Designing an antibody against a charged helical patch of a Streptomyces bL12 domain protein

This site asks a binder to handle charge and grease together. Lysines, arginines and a glutamate lie on helices among exposed aliphatic side chains, next to a short glycine-containing loop, and any charge that loses its water on binding needs a polar partner in return. The target is a Streptomyces protein containing the C-terminal domain of large ribosomal subunit protein bL12, and the binder is an antibody Fv. All structures and outcomes here are computed, and none has been confirmed by experiment.

Target sequence: MDMALLFLFPLLGLLAWNIESRIERVNRKVSRLERKIDLILDQLGLQEENPELARIADLARTGQKIKAIKAYREFTGEGLAEAKNAVERLATRA

Starting Fv: VH: EVQLQQSGTVLARPGTSVKMSCKASGYTFTDYQIHWVKQRPGQGLEWIGSIYPKNGVTNYKQKFKGKAKLTAVTSASTAYMEVNSLTNEDSAVYYCTRDGDYVDFAYWGQGTLVTVSA VL: DIQMTQTTSSLSASLGDRVTIGCRASQDLRIYVNWYQQKPDGAVRLLIYYSSKLESGVPSRFSGSGSGTHFSLTISNLEQEDIGTYFCHQDWYDEDTFGSGTKLEIK

Backbone model:
């Protein structure tokens, strides 16, 4: 029975898990940076000028939140909860 | 608990108008759209339009523009629909519905039966 | 106009059966199809939204699937209370539209 093979499977599993963990940390750091940039833009009173985001905001402000959520999801690729929160923030902006 | 209580059955003559009500409770009335849906006897469901009570903005299916009029009285937490120039084609059950978080027709009223007869 | 087609207008099944109701759309709806149940007394409730998500308070024997132009509702372990008419619905485009409905009866 080859003892080297018995150690190879666990080692490969640990390496794969370690790589996945590093990718997740990078993804979280990128998300944090994006949120910080959004906060800076809000403090400076700056807005991204994008026609689709403007349309989504208009839908939200006129009470068509369901349409706005779907449009936001399709535009950004984000999940349902994130899209709902974003649309609610857009509805409250002047 | 969200509830939509609709007004009672209406018998009407052709050429007249009917105004039906949808009283909302269990939530902040101005936060959600109210939709209206038509169902003729033995038929499927058909969206008529919507109103956002916060600012009174309405949207109508094209065939119901000028036929149906949606209003809301925020102090009474009540939405109204008026259907004018009644014909036999307007004999139906009319439902009011409220938006959910992700879907237009999450909560339903019990329906108002309108019968138009000569 | 977006057309929603339910090819089966009426369906008879036995208690405990698994039934599947289909719905086809004239255009791509992505996942934005919802399913409603209308009881014989006229009461309507939401069952499934976004093609496959179960509404709160709806029994887990209901499930949905599909995307694009083909969608289905499945009822496993059919019960007497499941009698009624089932409608698919889209709310992706500006004007909401419904399927013609599938009446489910227990034989």

Numbering runs sequentially along each chain, without an antibody numbering scheme. In the starting model, the heavy-chain CDRs cover the target's Thr62, Gly63 and Gln64, along with Ile66, Ile69, Leu80 and Lys84. The light-chain CDRs face its Lys70, Arg73 and Glu74 and also reach Leu80, while both chains meet its Lys67. Each variant is compared with the parent sequence, meaning the best design up to that point.

The first variant changes heavy-chain Tyr52 to Arg and Asp99 to Gly. The tyrosine, in CDR-H2, lies against the target's Thr62 and Gly63, and the aspartate, in CDR-H3, against its Ile66. Computed binding goes down. The complex cannot be placed reliably, so there are no new contacts to read. Adding a positive charge and removing a negative one may suit this basic surface poorly, though the two effects cannot be separated.

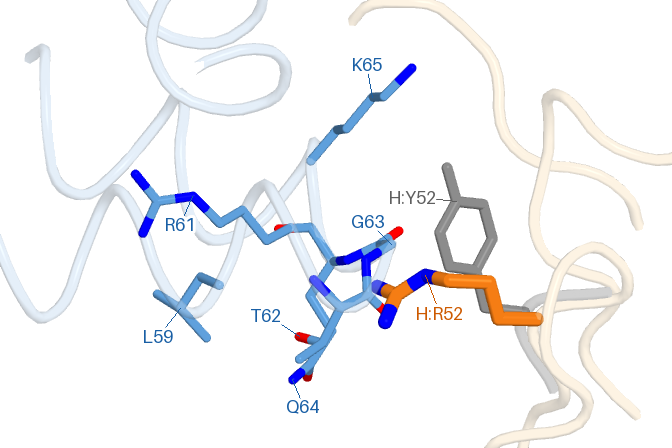
Heavy-chain Tyr52 to Arg is laid onto the parent's pose near target Thr62 and Gly63, with the old side chain gray, the new one orange and target residues blue. The close-ups each come from a single predicted structure, whose polar contacts are dashed; the text counts only contacts that most of the models share.

The next variant combines heavy-chain Tyr52 to Gln and Val103 to Leu with light-chain Trp92 to Tyr and Asp96 to Phe. Tyr52 covers the target loop and Val103 grazes the target's Ile66; in CDR-L3, Trp92 rests on the target's Lys70 and Glu74, and Asp96 pairs with its Lys67. The set is predicted to diminish binding sharply. No dependable pose emerges, and the lost ion pair is only one of several possible causes.

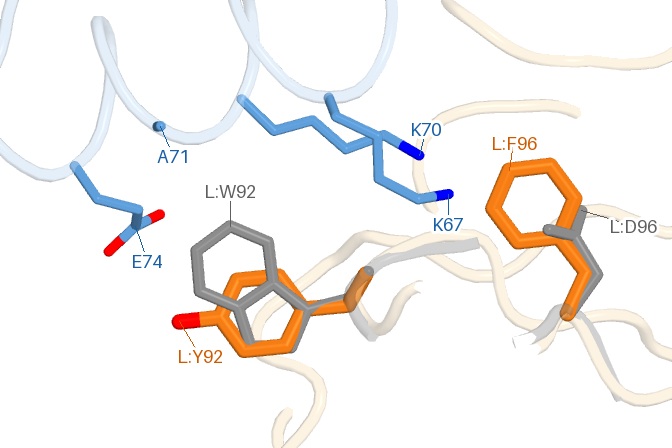
Light-chain Trp92 to Tyr and Asp96 to Phe are overlaid on the parent's pose beside target Lys67, Lys70 and Glu74.

Heavy-chain Asp104 to Glu comes together with light-chain Lys53 to Thr. The aspartate forms a salt bridge with the target's Lys67, and the lysine, in CDR-L2, leans on its Leu80. This pair is expected to help, and it becomes the parent sequence. Glu104 keeps the salt bridge and, being a methylene longer, also reaches the target's Ile66. Thr53 makes no lasting contact, but removes a positive charge near a basic surface. Either change could account for the gain.

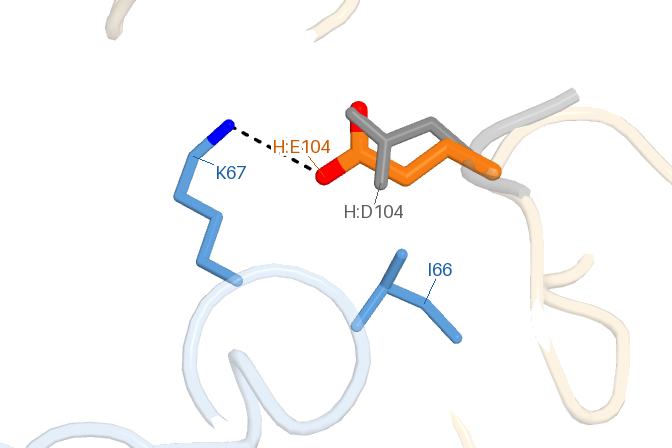
Heavy-chain Asp104 to Glu is shown with target Ile66 and Lys67.

Heavy-chain Tyr102 to Val alters a CDR-H3 residue that lies across the target's Leu80 and Lys84. The calculation disfavors it. Valine still touches Leu80 but loses Lys84, presumably because a short branched side chain cannot span both as a ring does.

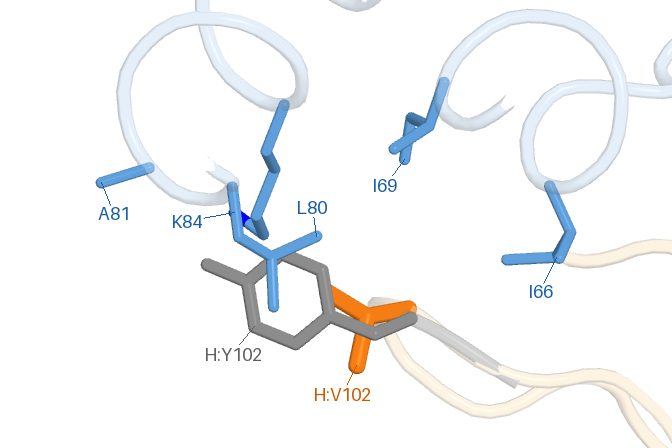
Heavy-chain Tyr102 to Val is shown near target Leu80 and Lys84.

Another variant takes heavy-chain Tyr52 to Glu and Val103 to Ile, replacing the ring on the target's Thr62 and Gly63 and a residue at the fringe of its Ile66. Computed binding goes down steeply, and the model finds no convincing arrangement. Variants with positive, neutral and negative replacements for Tyr52 have now all lost ground, which points toward the missing ring more than toward charge, although each had other substitutions.

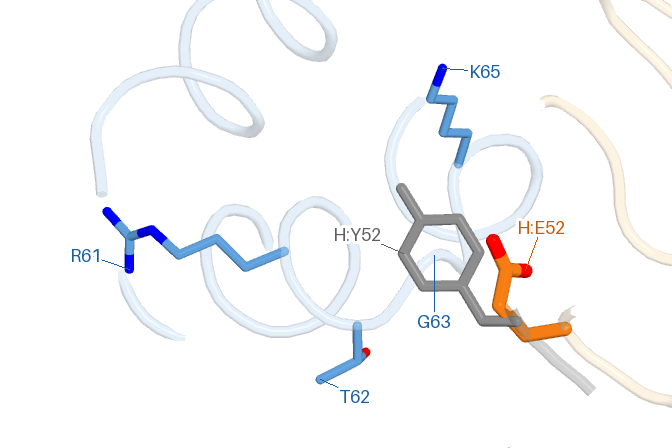
Heavy-chain Tyr52 to Glu is shown beside target Arg61, Thr62 and Gly63.

Heavy-chain Asp99 to Tyr and Gly100 to Pro change neighboring positions in CDR-H3, where the aspartate contacts the target's Ile66 and the glycine just brushes it. They are expected to hurt badly. The pose is too uncertain to interpret, but a bulky ring next to a proline, which restricts the backbone, could plausibly reshape the loop.

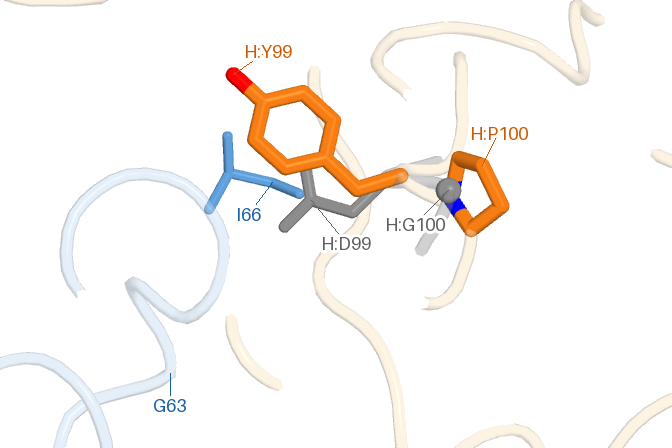
Heavy-chain Asp99 to Tyr and Gly100 to Pro are shown with target Gly63 and Ile66.

In CDR-L1, light-chain Tyr32 to Leu replaces a ring that lies on the target's Lys70 and Glu74 and hydrogen-bonds to Glu74. The substitution is predicted to diminish binding. Leucine scarcely reaches Lys70. Light-chain Tyr93 picks up contacts with both target residues, including a hydrogen bond to Glu74, while Trp92 loses its contact with that glutamate. The rearrangement apparently does not make up for a ring and hydroxyl at position 32.

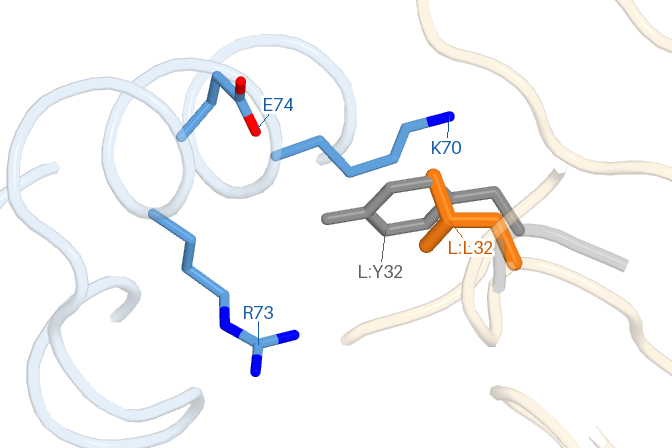
Light-chain Tyr32 to Leu is shown with target Lys70, Arg73 and Glu74.

Heavy-chain Tyr102 to Phe removes just the hydroxyl from the residue spanning the target's Leu80 and Lys84. Computed binding is essentially unchanged, and the parent keeps its tyrosine. Phenylalanine makes the same contacts. Taken with the valine result, this suggests that the ring does the work here and the hydroxyl is dispensable.

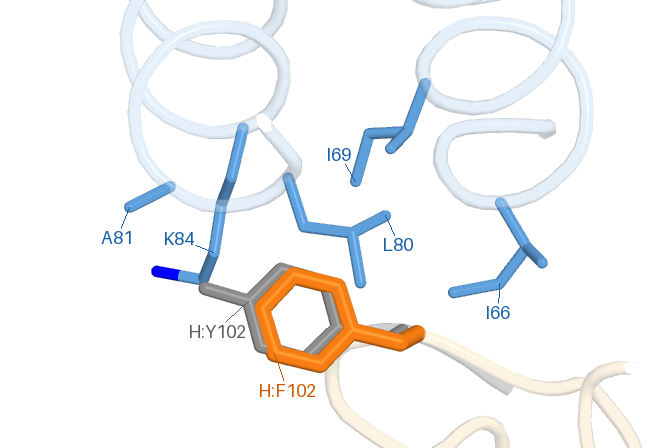
Heavy-chain Tyr102 to Phe is shown near target Leu80 and Lys84.

Heavy-chain Tyr52 to Lys is then paired with Val103 to Ala, again changing the cover on the target's Thr62 and Gly63 and a marginal contact with its Ile66. The calculation strongly disfavors the variant and yields no trustworthy pose. A flexible lysine is probably a poor stand-in for a flat ring, though Val103 may matter too, perhaps by supporting CDR-H3.

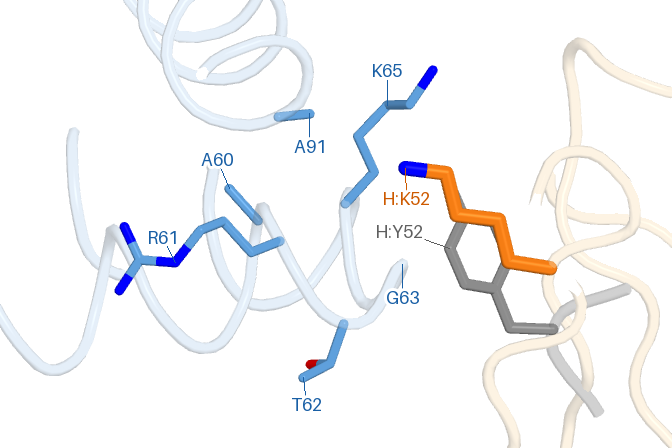
Heavy-chain Tyr52 to Lys is shown near target Arg61, Thr62 and Gly63.

Heavy-chain Val57 to Ala trims a CDR-H2 residue that only skims the target's Thr62. It is predicted to boost binding and joins the parent sequence. Although smaller, alanine now sits against Thr62. A likely reading is that removing the branch lets CDR-H2 settle closer to the target.

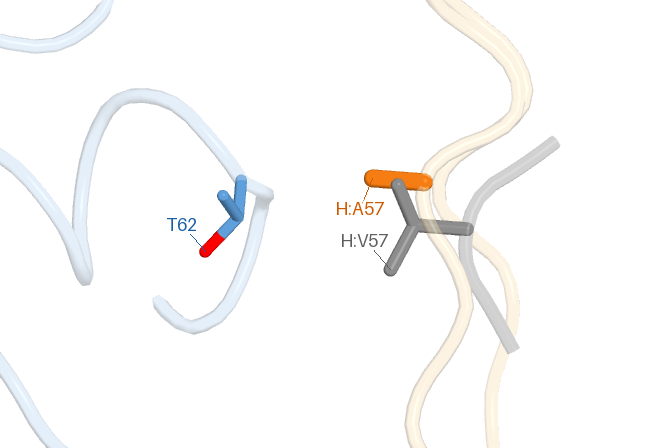
Heavy-chain Val57 to Ala is shown with target Thr62.

The following variant carries heavy-chain Asp31 to Gly, Ile34 to Met, Asn55 to Thr and Asp99 to Asn. In the parent, the backbone of Asp31 hydrogen-bonds to the target's Lys65, Ile34 has no regular contact, Asn55 hydrogen-bonds to the backbone of the target's Arg61, and Asp99 meets its Ile66. Computed binding goes down a long way. Asn99 still meets Ile66, but the other three new residues make no persistent contact, and light-chain Asp96 loses its salt bridge to the target's Lys67. The lost polar contacts and the removal of two acids may all contribute.

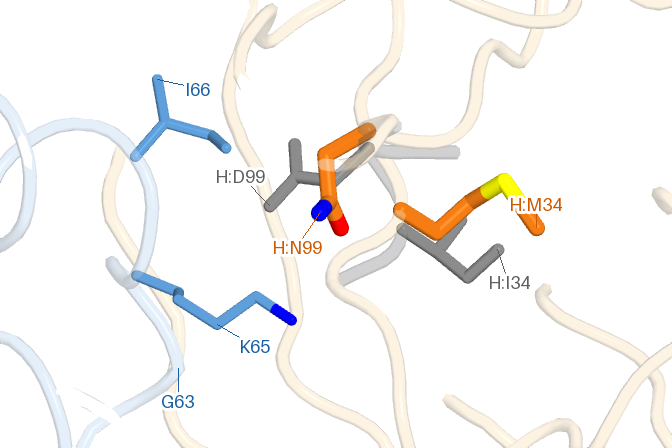
Heavy-chain Asp99 to Asn and Ile34 to Met are shown with target Gly63, Lys65 and Ile66.

Heavy-chain Tyr52 to Thr is made alone, at a point when the ring covers the target's Arg61, Thr62 and Gly63. It is expected to hurt severely. Threonine makes only a glancing contact with Gly63, and heavy-chain Asp31, Asn55 and Ala57 lose their hold on the target's Lys65, Arg61 and Thr62, respectively. This isolates the tyrosine's importance. Glycine leaves the target backbone exposed, and a broad ring lying on it probably seats the surrounding CDRs as well.

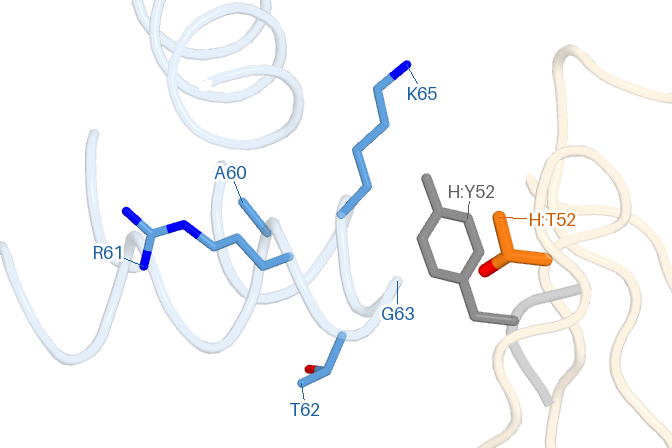
Heavy-chain Tyr52 to Thr is shown with target Arg61, Thr62, Gly63 and Lys65.

On the light chain, Arg30 to Gly, Tyr32 to Asp, Tyr50 to Glu and Tyr93 to Glu arrive together. Arg30 pairs with the target's Glu74; Tyr32 lies on its Lys70 and Glu74 and hydrogen-bonds to Arg73 and Glu74. Tyr50 contacts the target's Lys70 and Leu80, and the backbone of Tyr93 hydrogen-bonds to its Lys67. The combination is predicted to diminish binding greatly. Asp32 and Glu50 do form salt bridges, to Lys70 and Arg73 respectively, and Glu93 keeps the backbone bond. But Gly30 loses Glu74, and light-chain Trp92 comes away from both Lys70 and Glu74. Exposed ion pairs seem a poor exchange for aromatic packing and the hold on Glu74.

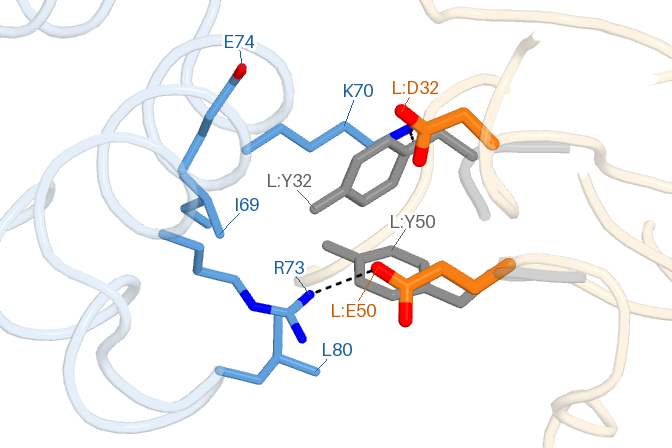
Light-chain Tyr32 to Asp and Tyr50 to Glu are shown with target Lys70, Arg73, Glu74 and Leu80.

Next, heavy-chain Asn55 to Thr accompanies light-chain Tyr50 to Val, Trp92 to Phe and Asp94 to Ser. Asn55 bonds to the backbone of the target's Arg61, Tyr50 touches its Lys70 and Leu80, Trp92 covers its Lys70, Ala71 and Glu74, and Asp94 grazes its Lys67. The calculation favors this variant, and all four substitutions are carried forward. Thr55 gives up the hydrogen bond, Val50 retains only Leu80, Phe92 retains Lys70 and Glu74, and Ser94 stays peripheral. Meanwhile heavy-chain Tyr102 gains a backbone hydrogen bond to the target's Lys70 and a contact with its Ala81. Smaller light-chain residues may let CDR-H3 sit more snugly, but no single change can be credited. Thr55 was also in an earlier, strongly disfavored variant, so its own effect is unresolved.

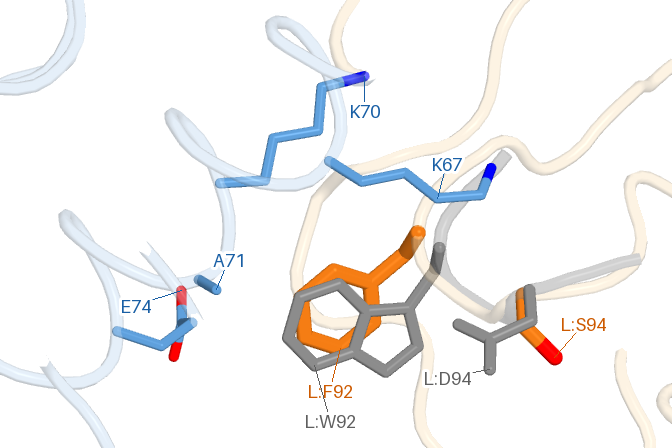
Light-chain Trp92 to Phe and Asp94 to Ser are shown with target Lys67, Lys70, Ala71 and Glu74.

Light-chain Asp96 to Phe, now by itself, replaces a salt-bridge partner of the target's Lys67. Computed binding goes down sharply, and no reliable pose remains. Phenylalanine cannot neutralize the lysine and may also crowd it. This substitution could therefore explain much of the loss in the earlier combination that included it.

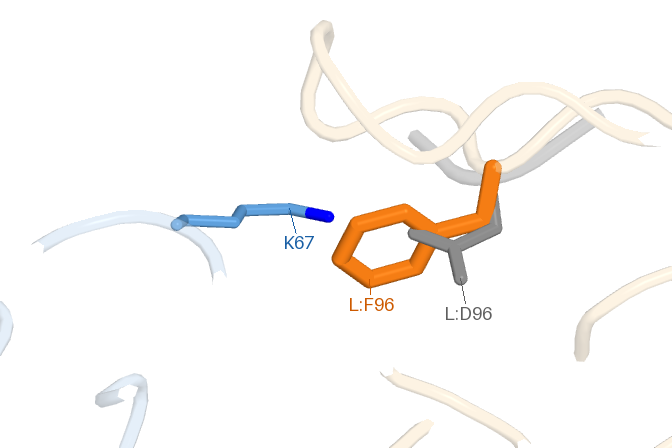
Light-chain Asp96 to Phe is laid onto the parent's pose next to target Lys67.

Heavy-chain Gly100 to Asn is combined with light-chain Arg30 to Pro. The glycine lies at the edge of the target's Ile66, and the arginine both rests on and pairs with its Glu74. These changes are expected to hurt a great deal. Asn100 remains marginal, and Pro30 touches Glu74 without a salt bridge. Heavy-chain Tyr102 loses the target's Ala81 and Lys84, and light-chain Tyr32 loses its bond to Arg73. Heavy-chain Asp101 gains a salt bridge to Lys84 and Glu104 leans on Lys67, evidently without compensating. Both substitutions restrict the backbone, so either loop may be distorted.

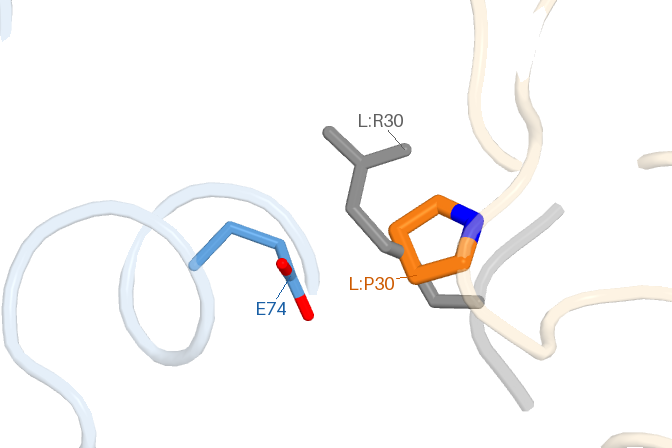
Light-chain Arg30 to Pro is shown with target Glu74.

A further variant makes heavy-chain Asp31 to Gln, Asp101 to Tyr and Tyr102 to Trp, plus light-chain Ile31 to Gln. In this parent Asp31 has no stable contact, Asp101 touches the target's Lys84, and Ile31 brushes its Arg73. Tyr102 covers the target's Leu80, Ala81 and Lys84 and bonds through its backbone to Lys70. The calculation disfavors the set. Trp102 keeps those contacts and adds the target's Ile69, Tyr101 still meets Lys84, and the glutamines remain peripheral. The contacts do not explain the drop, although losing two acids near a basic target might.

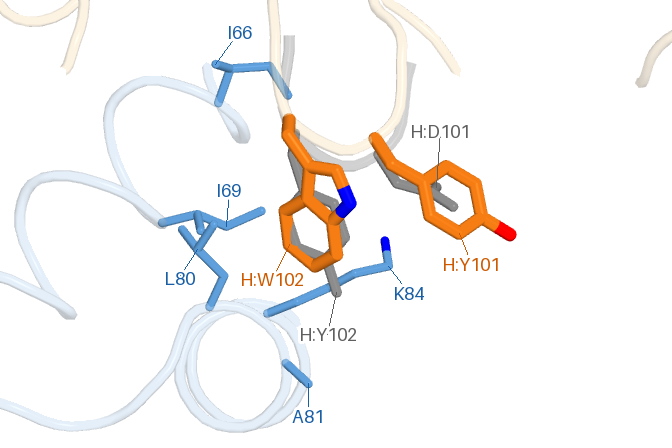
Heavy-chain Tyr102 to Trp and Asp101 to Tyr are shown with target Ile69, Leu80, Ala81 and Lys84.

Light-chain Tyr32 to Arg replaces the ring that lies on the target's Lys70 and Glu74 and hydrogen-bonds to its Arg73 and Glu74. It is predicted to diminish binding drastically, leaving the pose unresolved. Arginine might pair with Glu74, but would bring a positive charge close to Lys70 and Arg73. With the leucine and aspartate variants, this suggests that such a mixed patch prefers a neutral ring able to both donate and accept hydrogen bonds.

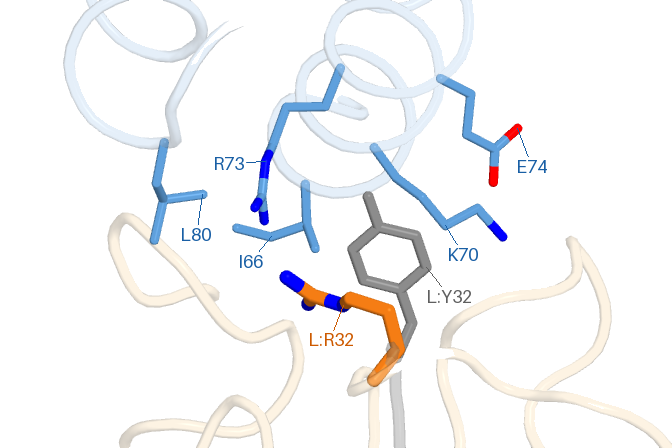
Light-chain Tyr32 to Arg is shown with target Lys70, Arg73 and Glu74.

The best design overall carries heavy-chain Asn55 to Thr, Val57 to Ala and Asp104 to Glu, and light-chain Tyr50 to Val, Lys53 to Thr, Trp92 to Phe and Asp94 to Ser. Its predicted binding is far better than that of the starting Fv, though the modelled interface is only moderately certain.

Final Fv: VH: EVQLQQSGTVLARPGTSVKMSCKASGYTFTDYQIHWVKQRPGQGLEWIGSIYPKTGATNYKQKFKGKAKLTAVTSASTAYMEVNSLTNEDSAVYYCTRDGDYVEFAYWGQGTLVTVSA VL: DIQMTQTTSSLSASLGDRVTIGCRASQDLRIYVNWYQQKPDGAVRLLIYVSSTLESGVPSRFSGSGSGTHFSLTISNLEQEDIGTYFCHQDFYSEDTFGSGTKLEIK

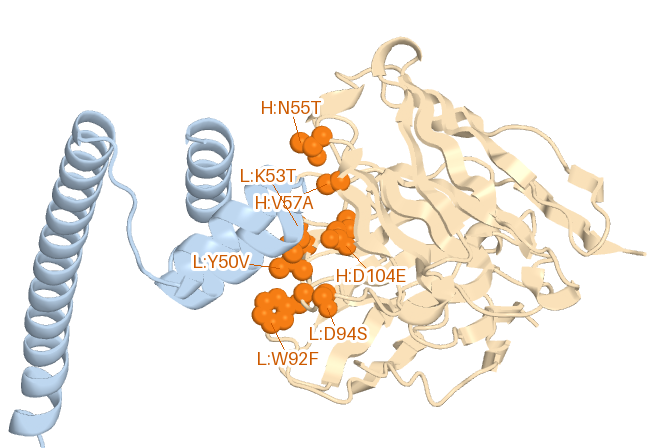
The final complex is shown with the target pale blue, the binder pale orange and the side chains that differ from the start as orange spheres.

The predictions favor a binder with aromatic rings in three places. Heavy-chain Tyr52 covers the target's Thr62 and Gly63, with a small alanine nearby at position 57. Heavy-chain position 102 spans the target's Leu80 and Lys84, where tyrosine and phenylalanine serve about equally. Light-chain Tyr32 supplies both ring and hydroxyl to the target's Lys70, Arg73 and Glu74, helped by a ring at position 92.

Around those rings, the favored design matches charges closely: light-chain Asp96 and heavy-chain Glu104 meet the target's Lys67, light-chain Asp91 meets Lys70, and light-chain Arg30 meets Glu74. Of these, only Asp96 is tested alone. Smaller residues at light-chain positions 50, 53, 92 and 94 are favored as parts of combinations. The calculations argue against trading the key rings for small or charged side chains and against putting a hydrophobe in place of Asp96. Less directly, since the evidence comes from combined substitutions, they also discourage changing heavy-chain Asp99, Gly100 and Val103 or light-chain Arg30.